# Fitting a minibinder to a Paracoccus phosphatase

A surface that mixes arginines with hydrophobic side chains poses a chemical problem: a binder must cover the greasy patches without stranding charges away from water. Our site is such a surface, on a tyrosine-specific protein phosphatase domain-containing protein from Paracoccus. All structures here, and all gains, losses and ties, are computed rather than measured.

Target sequence: MLLNFREVSGLQGHEGRMIRPGMIFRGGAVTDPAAAARLGDHRVTTVYDLRNRREEASHPSALRGLGMRLPLRHHRIDLAASVNLVRAGTADAESNRAAMLGIYGEFHRVFRPTFKAVLADLATGEGPVYIHCAVGKDRTGAMTALLLLALGVGREEINRDYLLSNRACQEIAASIRLRHPNRLSPDDPALRPILQVETAYLDAFLEGVGPAEPYLRRKIGLDGAALAALRRRFLE

Starting minibinder, 76 residues: RRKFNEEKFEYFKENIGDLSDEEKVKFAKEFVLDILQDEDLSDDEKEEKIEQLMDIMEEYDNKQLDILFLKLFIVQ

Here is the predicted structure of the unmutated complex.
Amino acid sequence: MLLNFREVSGLQGHEGRMIRPGMIFRGGAVTDPAAAARLGDHRVTTVYDLRNRREEASHPSALRGLGMRLPLRHHRIDLAASVNLVRAGTADAESNRAAMLGIYGEFHRVFRPTFKAVLADLATGEGPVYIHCAVGKDRTGAMTALLLLALGVGREEINRDYLLSNRACQEIAASIRLRHPNRLSPDDPALRPILQVETAYLDAFLEGVGPAEPYLRRKIGLDGAALAALRRRFLE
Amino acid sequence: RRKFNEEKFEYFKENIGDLSDEEKVKFAKEFVLDILQDEDLSDDEKEEKIEQLMDIMEEYDNKQLDILFLKLFIVQ
Repeated sequence: MLLNFREVSGLQGHEGRMIRPGMIFRGGAVTDPAAAARLGDHRVTTVYDLRNRREEASHPSALRGLGMRLPLRHHRIDLAASVNLVRAGTADAESNRAAMLGIYGEFHRVFRPTFKAVLADLATGEGPVYIHCAVGKDRTGAMTALLLLALGVGREEINRDYLLSNRACQEIAASIRLRHPNRLSPDDPALRPILQVETAYLDAFLEGVGPAEPYLRRKIGLDGAALAALRRRFLE
Repeated sequence: RRKFNEEKFEYFKENIGDLSDEEKVKFAKEFVLDILQDEDLSDDEKEEKIEQLMDIMEEYDNKQLDILFLKLFIVQ
């Protein structure tokens, strides 16, 4: 099964040009060879695995076995951000939602090396791509949002694509329920903010990014030629 | 300034079954903070120790512990 899997399409970018169909796919980690073969049917040749080293070691990707290119080295976690999560309350929905806002607020700094690597590689490649983390909602959401900003997609359309992950809440809960089946229900008020996505979460990330052009140019290092290459690749 | 104490951790591992659910959560959070904030541990060592703690706590049906490690898993 391809967890939280979808094409990123039907979005209007720079100069009114639409995202090319069949070029950008997103979702969760693919650890089942049968599911991996289905991703090959979409002609994906490059995969951006946003998971850290431990996640890969625990749940190895099936996509390497199909000859797909996985150019990223696994991201190192900024453990200072994790300290703030542990200090926050843990038992109720309000505390868990605040933790998610805090996590997203740090993505612009914590994943900057990853964002830089992905955008640089995207600017030099061809063909369809798959962007994923563990379940395809948070790290994938931030990376996809940043790519769509580079392609000139507006915030409203970016938020609509992001919120599609909520259609997979039950599958996501099942996927990350490791020891205690049925305790990770999206209906549990305490767990819901962790298992779902909200526009406020992505807004917290984008607030950390600030104006897109200076962030992409100065923090990511995406020059005009690279930006033009991205737009040629992904816009009709 | 936090330091991770191996002897204290071993004692915790041997005695966790005697703790209340609330005490388990309290000590697990303290050990996570000790691990994460110990400047002498490498990132690999920190990740390994958090995994050991998760494995120990996995034996206990405790919703707050599950939430704690779910948040750490998402970020890590």

Mutations always refer to the binder. Each variant is built on the running best, initially the starting design, and compared with it.

## 1. E47D+E51D

In binder helix 3, E47 grazes target I77 and E51 forms a salt bridge with target R54. E47D+E51D leaves an equally good binder in the prediction and is not kept. D47 pairs with target R53 and R76, and D51 retains its bridge, while binder K46 loses target L79. Extra salt bridges may gain little because charges must shed water to form them.

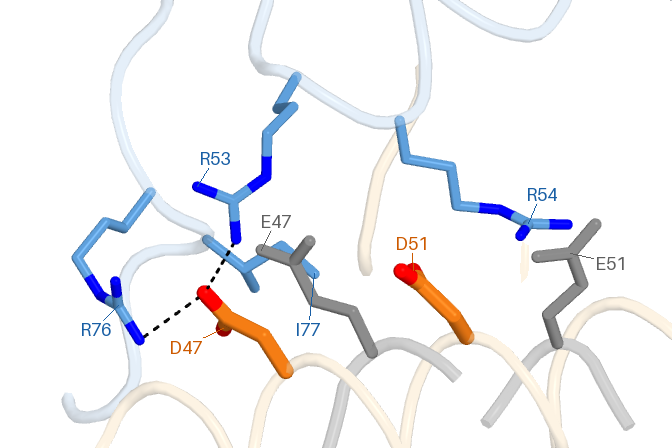
E47D+E51D, with old side chains gray, new ones orange, and target R53, R54, R76 and I77 blue. The close-ups each come from a single predicted structure, whose polar contacts are dashed; the text goes by what most predictions agree on, which may be fewer bonds.

## 2. D43E

Binder D43, also in helix 3, rests against target R76 and L79. D43E is expected to leave affinity intact, so D43 stays. Glutamate reaches the same partners, suggesting that side-chain length matters little here.

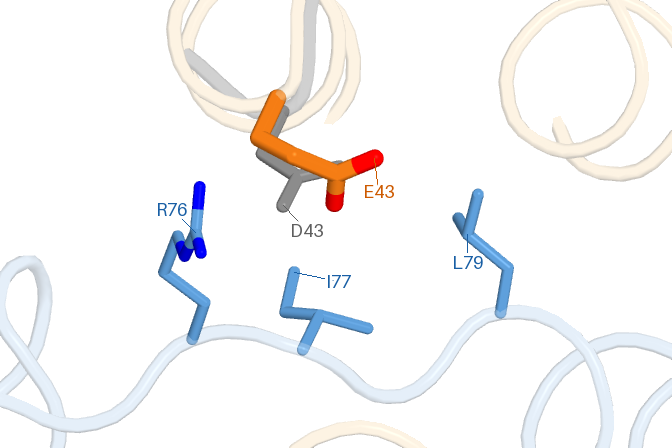
D43E beside target R76, I77 and L79.

## 3. D43S+L68V

Binder D43 contacts target R76 and L79, while L68, in binder helix 4, meets target V86. With D43S+L68V, the modelled hold on the target is unchanged, and neither is kept. S43 only brushes the old partners, and V68 grazes target T90. Both positions seem to tolerate smaller side chains.

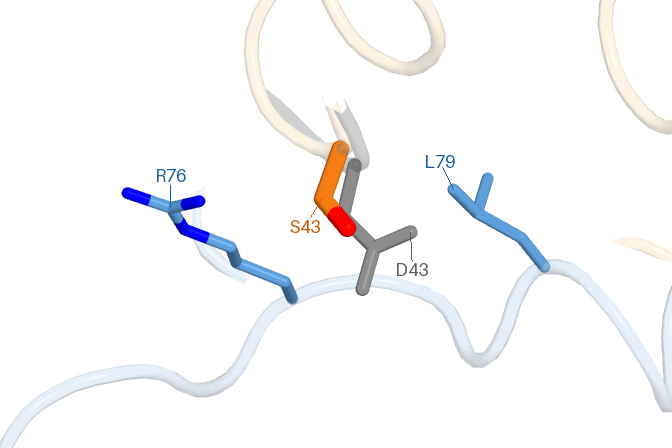
D43S near target R76 and L79, with the old binder laid onto the new pose.

## 4. E58Q+N62D

Binder E58, in helix 3, lies against target R179, and N62, in the following loop, skims target R183. When E58Q+N62D is tried, predicted binding holds steady, and the running best stands. The Q58 backbone hydrogen-bonds to target R183, while D62 has no lasting partner. One modest contact probably replaces another.

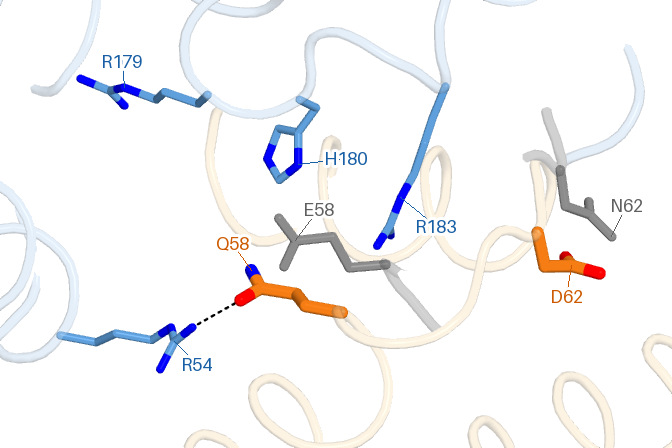
E58Q+N62D with target R54, R179, H180 and R183.

## 5. E58K+D66L

Binder E58 touches target R179, and D66, in helix 4, forms a salt bridge with target R183. The change is E58K+D66L, and the computed hold is neither tighter nor looser, so the pair is dropped. K58 only grazes target H180 and P181, L66 meets target L184, and binder F69 gains target H180. Both mutations could be neutral, or their effects could cancel.

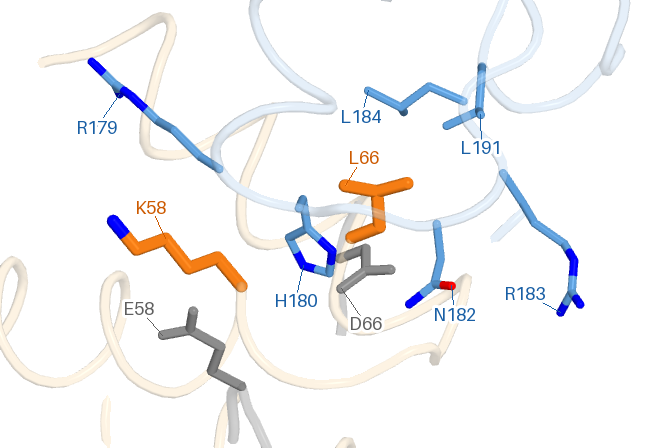
E58K+D66L among target R179, H180, R183 and L184.

## 6. E51D+E59R

In helix 3, binder E51 pairs with target R54, while E59 has no steady target contact. Carrying E51D+E59R, the modelled complex appears as stable as the running best, which stays. D51 keeps the salt bridge and adds a backbone hydrogen bond to the same arginine, while R59 finds no partner. Any gain may be offset elsewhere, as binder D61 loses its bridge to target R183 and binder L68 leaves target V86.

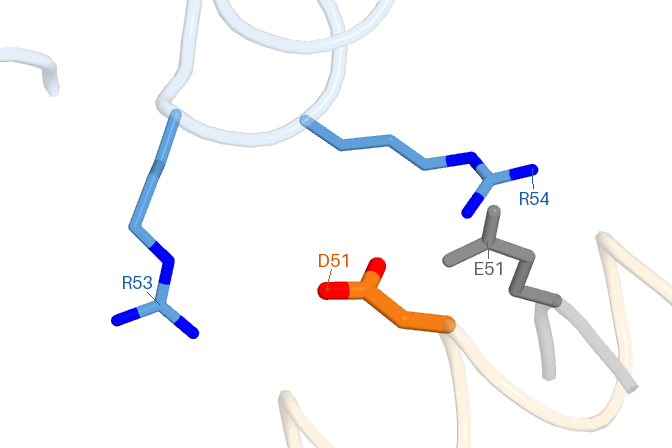
E51D beside target R53 and R54.

## 7. E59H+K63L

Binder E59 lacks a steady partner, whereas K63, in helix 4, forms a salt bridge with target D188. E59H+K63L leaves a binder predicted to be just as good, and is set aside. H59 remains unengaged and L63 scarcely reaches target D188. Binder Q64 and D66 also lose their links to target A91 and R183, respectively, so these interactions appear dispensable in this setting.

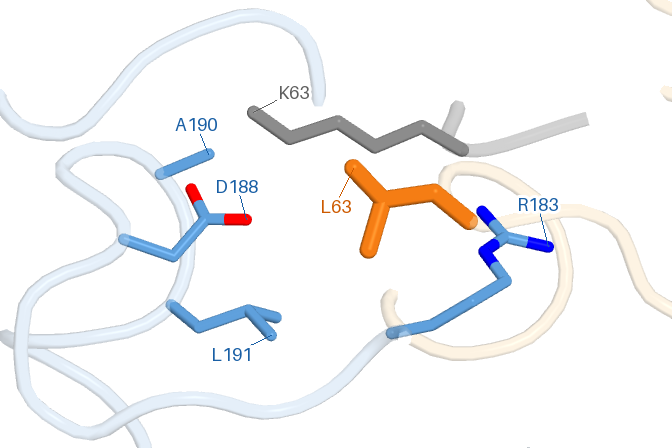
K63L near target R183, D188, A190 and L191.

## 8. I67N+L72S

In helix 4, binder I67 sits against target L191, and L72 lightly touches target S82 and V86. I67N+L72S is expected to lower affinity and is rejected. No reliable pose emerges, so new contacts cannot be read. Polar replacements plausibly spoil hydrophobic packing, although neither mutation can be blamed alone.

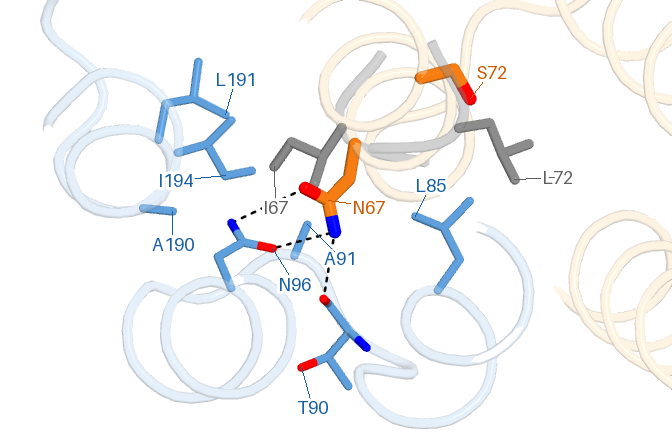
I67N+L72S with target L85, T90, A91, L191 and I194.

## 9. D44Q+D61Y

Binder D44, in helix 3, skims target R53 and R76, while loop residue D61 pairs with target R183. With D44Q+D61Y, the predicted hold is unchanged, and so is the running best. Q44 grazes target R76. Y61 lies along target N182 and R183 and hydrogen-bonds to the latter's backbone, perhaps compensating for the lost salt bridge.

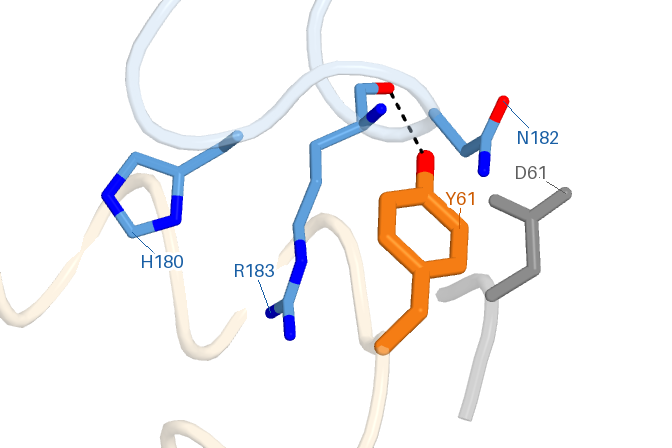
D61Y beside target H180, N182 and R183.

## 10. D66L

Binder D66 forms its salt bridge with target R183. When D66L is tried alone, predicted binding rises, making this the running best. L66 nestles against target L178 and L184, binder Q64 and I67 gain target T90, and binder F69 reaches target R54. Hydrophobic contact probably repays the lost charge pair. The comparison also suggests that E58K masked this benefit in variant 5, perhaps by placing a positive charge near target arginines.

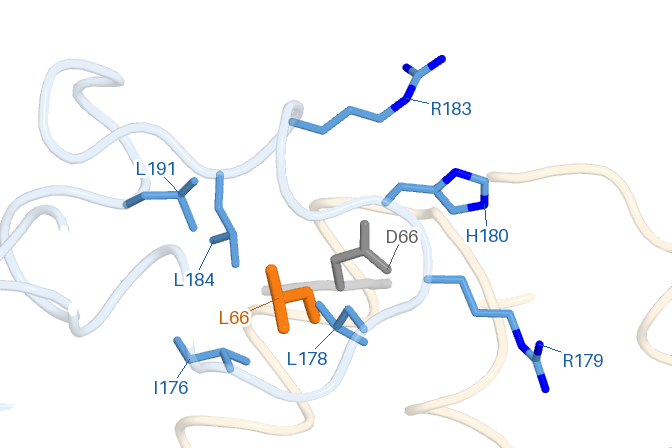
D66L among target I176, L178, R183 and L184.

## 11. E47Y+L66D

In the running best, binder E47 forms a salt bridge with target R76, and L66 contacts target L178 and L184. The change is E47Y+L66D, and the computed hold is tighter, so both are carried forward. Y47 lies across target R76, I77 and L79 and hydrogen-bonds to the I77 backbone. D66 touches target L178 and regains target R183.

Because L66D restores the original residue, this design differs from the start only by E47Y, which earns the credit for the gain over the start. Its ring and hydroxyl probably suit this partly greasy, partly polar patch better than either acid does.

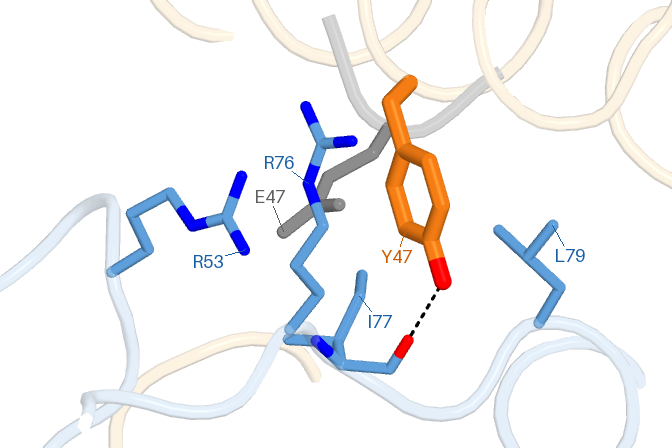
E47Y with target R53, R76, I77 and L79.

## 12. E58V+F69Y

Binder E58 now pairs with target R54 and R177, while F69, in helix 4, has no steady partner. Carrying E58V+F69Y, the modelled complex appears more stable than the running best and replaces it. V58 fits against target L178 and R179, with a backbone-to-backbone hydrogen bond to R179, and Y69 covers target I176 and L178.

The pose also shifts: binder K29 gains hydrogen bonds to the backbone of target R87 and G89, while binder Q37 loses its bond to R87. Better coverage of the loop around target L178 may explain the gain, but the two mutations' contributions cannot be separated.

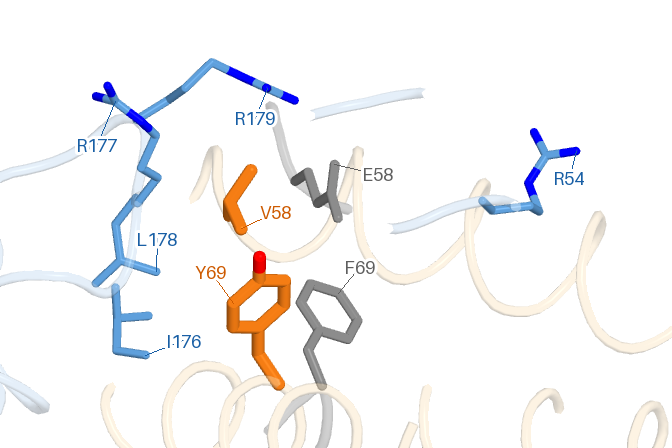
E58V+F69Y near target R54, I176, R177, L178 and R179.

## 13. D55E+D61L

Binder D55, in helix 3, brushes target R179, while D61 touches target H180 and pairs with target R183. D55E+D61L leaves a far weaker binder in the prediction and is discarded. The complex has no dependable pose. Removing the polar group at binder position 61 may be costly, since the tyrosine tolerated earlier could still hydrogen-bond. However, the pose has since changed, and D55E may also contribute.

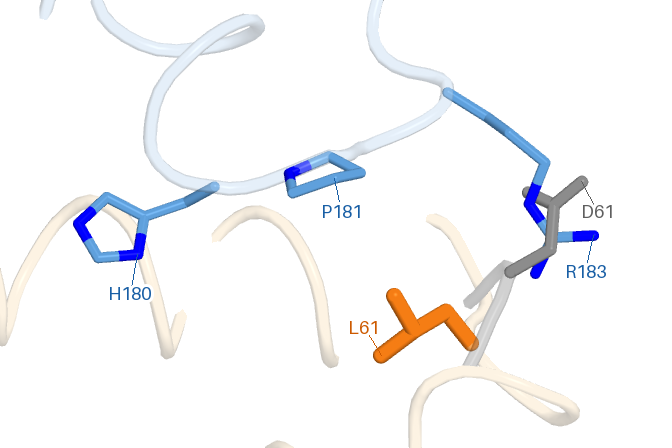
D61L with target H180, P181 and R183.

## 14. E51Q+V75A

Binder E51 leans on target R54, and V75, late in helix 4, contacts target L85 and I103. E51Q+V75A is expected to preserve affinity and is not adopted. Q51 still meets target R54, suggesting that its charge is optional. A75 touches target A80 and I103 and forms a backbone-to-backbone hydrogen bond with A80, possibly balancing binder Y47's lost contacts with target I77 and L79.

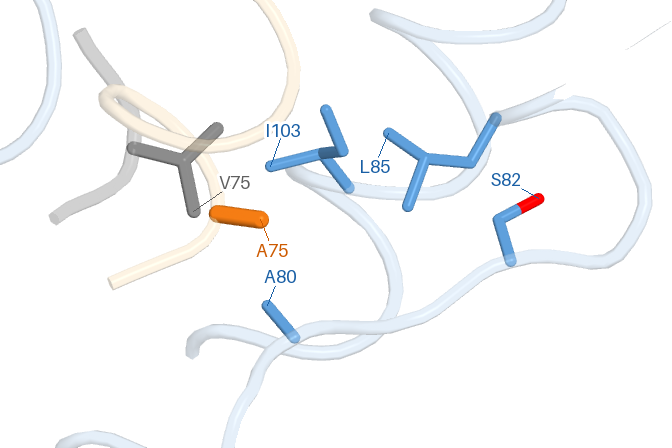
V75A among target A80, S82, L85 and I103.

## 15. I67M+L70Y

In helix 4, binder I67 contacts target A91 and L191, while L70 sits among target I176, I194 and L195. With I67M+L70Y, the predicted hold loosens greatly, and the pair is rejected. There is no trustworthy pose to inspect. Longer or bulkier side chains may overcrowd this hydrophobic patch, though either mutation could be responsible.

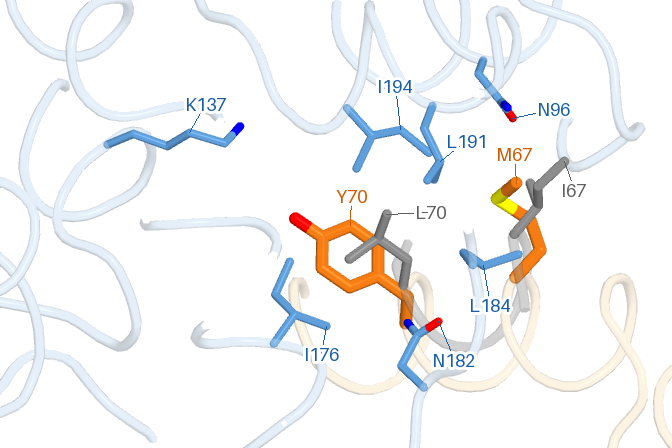
I67M+L70Y near target I176, L184, L191 and I194.

## What this target wants

The overall best is variant 12, which carries E47Y+E58V+F69Y relative to the start. It is predicted to bind far better than the starting design, with a confidently modelled interface.

Final sequence: RRKFNEEKFEYFKENIGDLSDEEKVKFAKEFVLDILQDEDLSDDEKYEKIEQLMDIMVEYDNKQLDILYLKLFIVQ

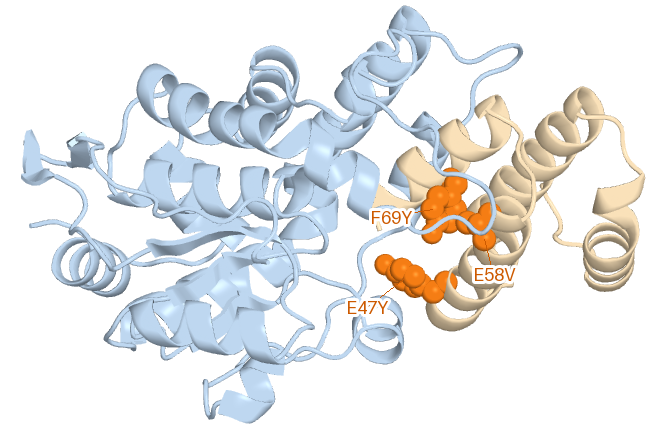
The final complex, with the target pale blue, the binder pale orange, and the E47Y, E58V and F69Y side chains as orange spheres.

The predictions favor a broad hydrophobic contact edged with hydrogen bonds. Binder V32, L33 and L36 cover the region around target V83 and V86, although no variant tests them. Binder I67 and L70 supply branched aliphatic side chains for target L191 and I194. Tyrosine is favored at binder position 47, as is the combination of V58 and Y69 around target L178. Leucine at binder position 66 helps on its own but is untested alongside these.

Binder positions 43, 51 and 59 appear tolerant, and merely rearranging charges brings no predicted gain. The predictions favor keeping D55 and D61 together, and argue against making I67 and L72 both polar or replacing I67 and L70 with longer, bulkier side chains.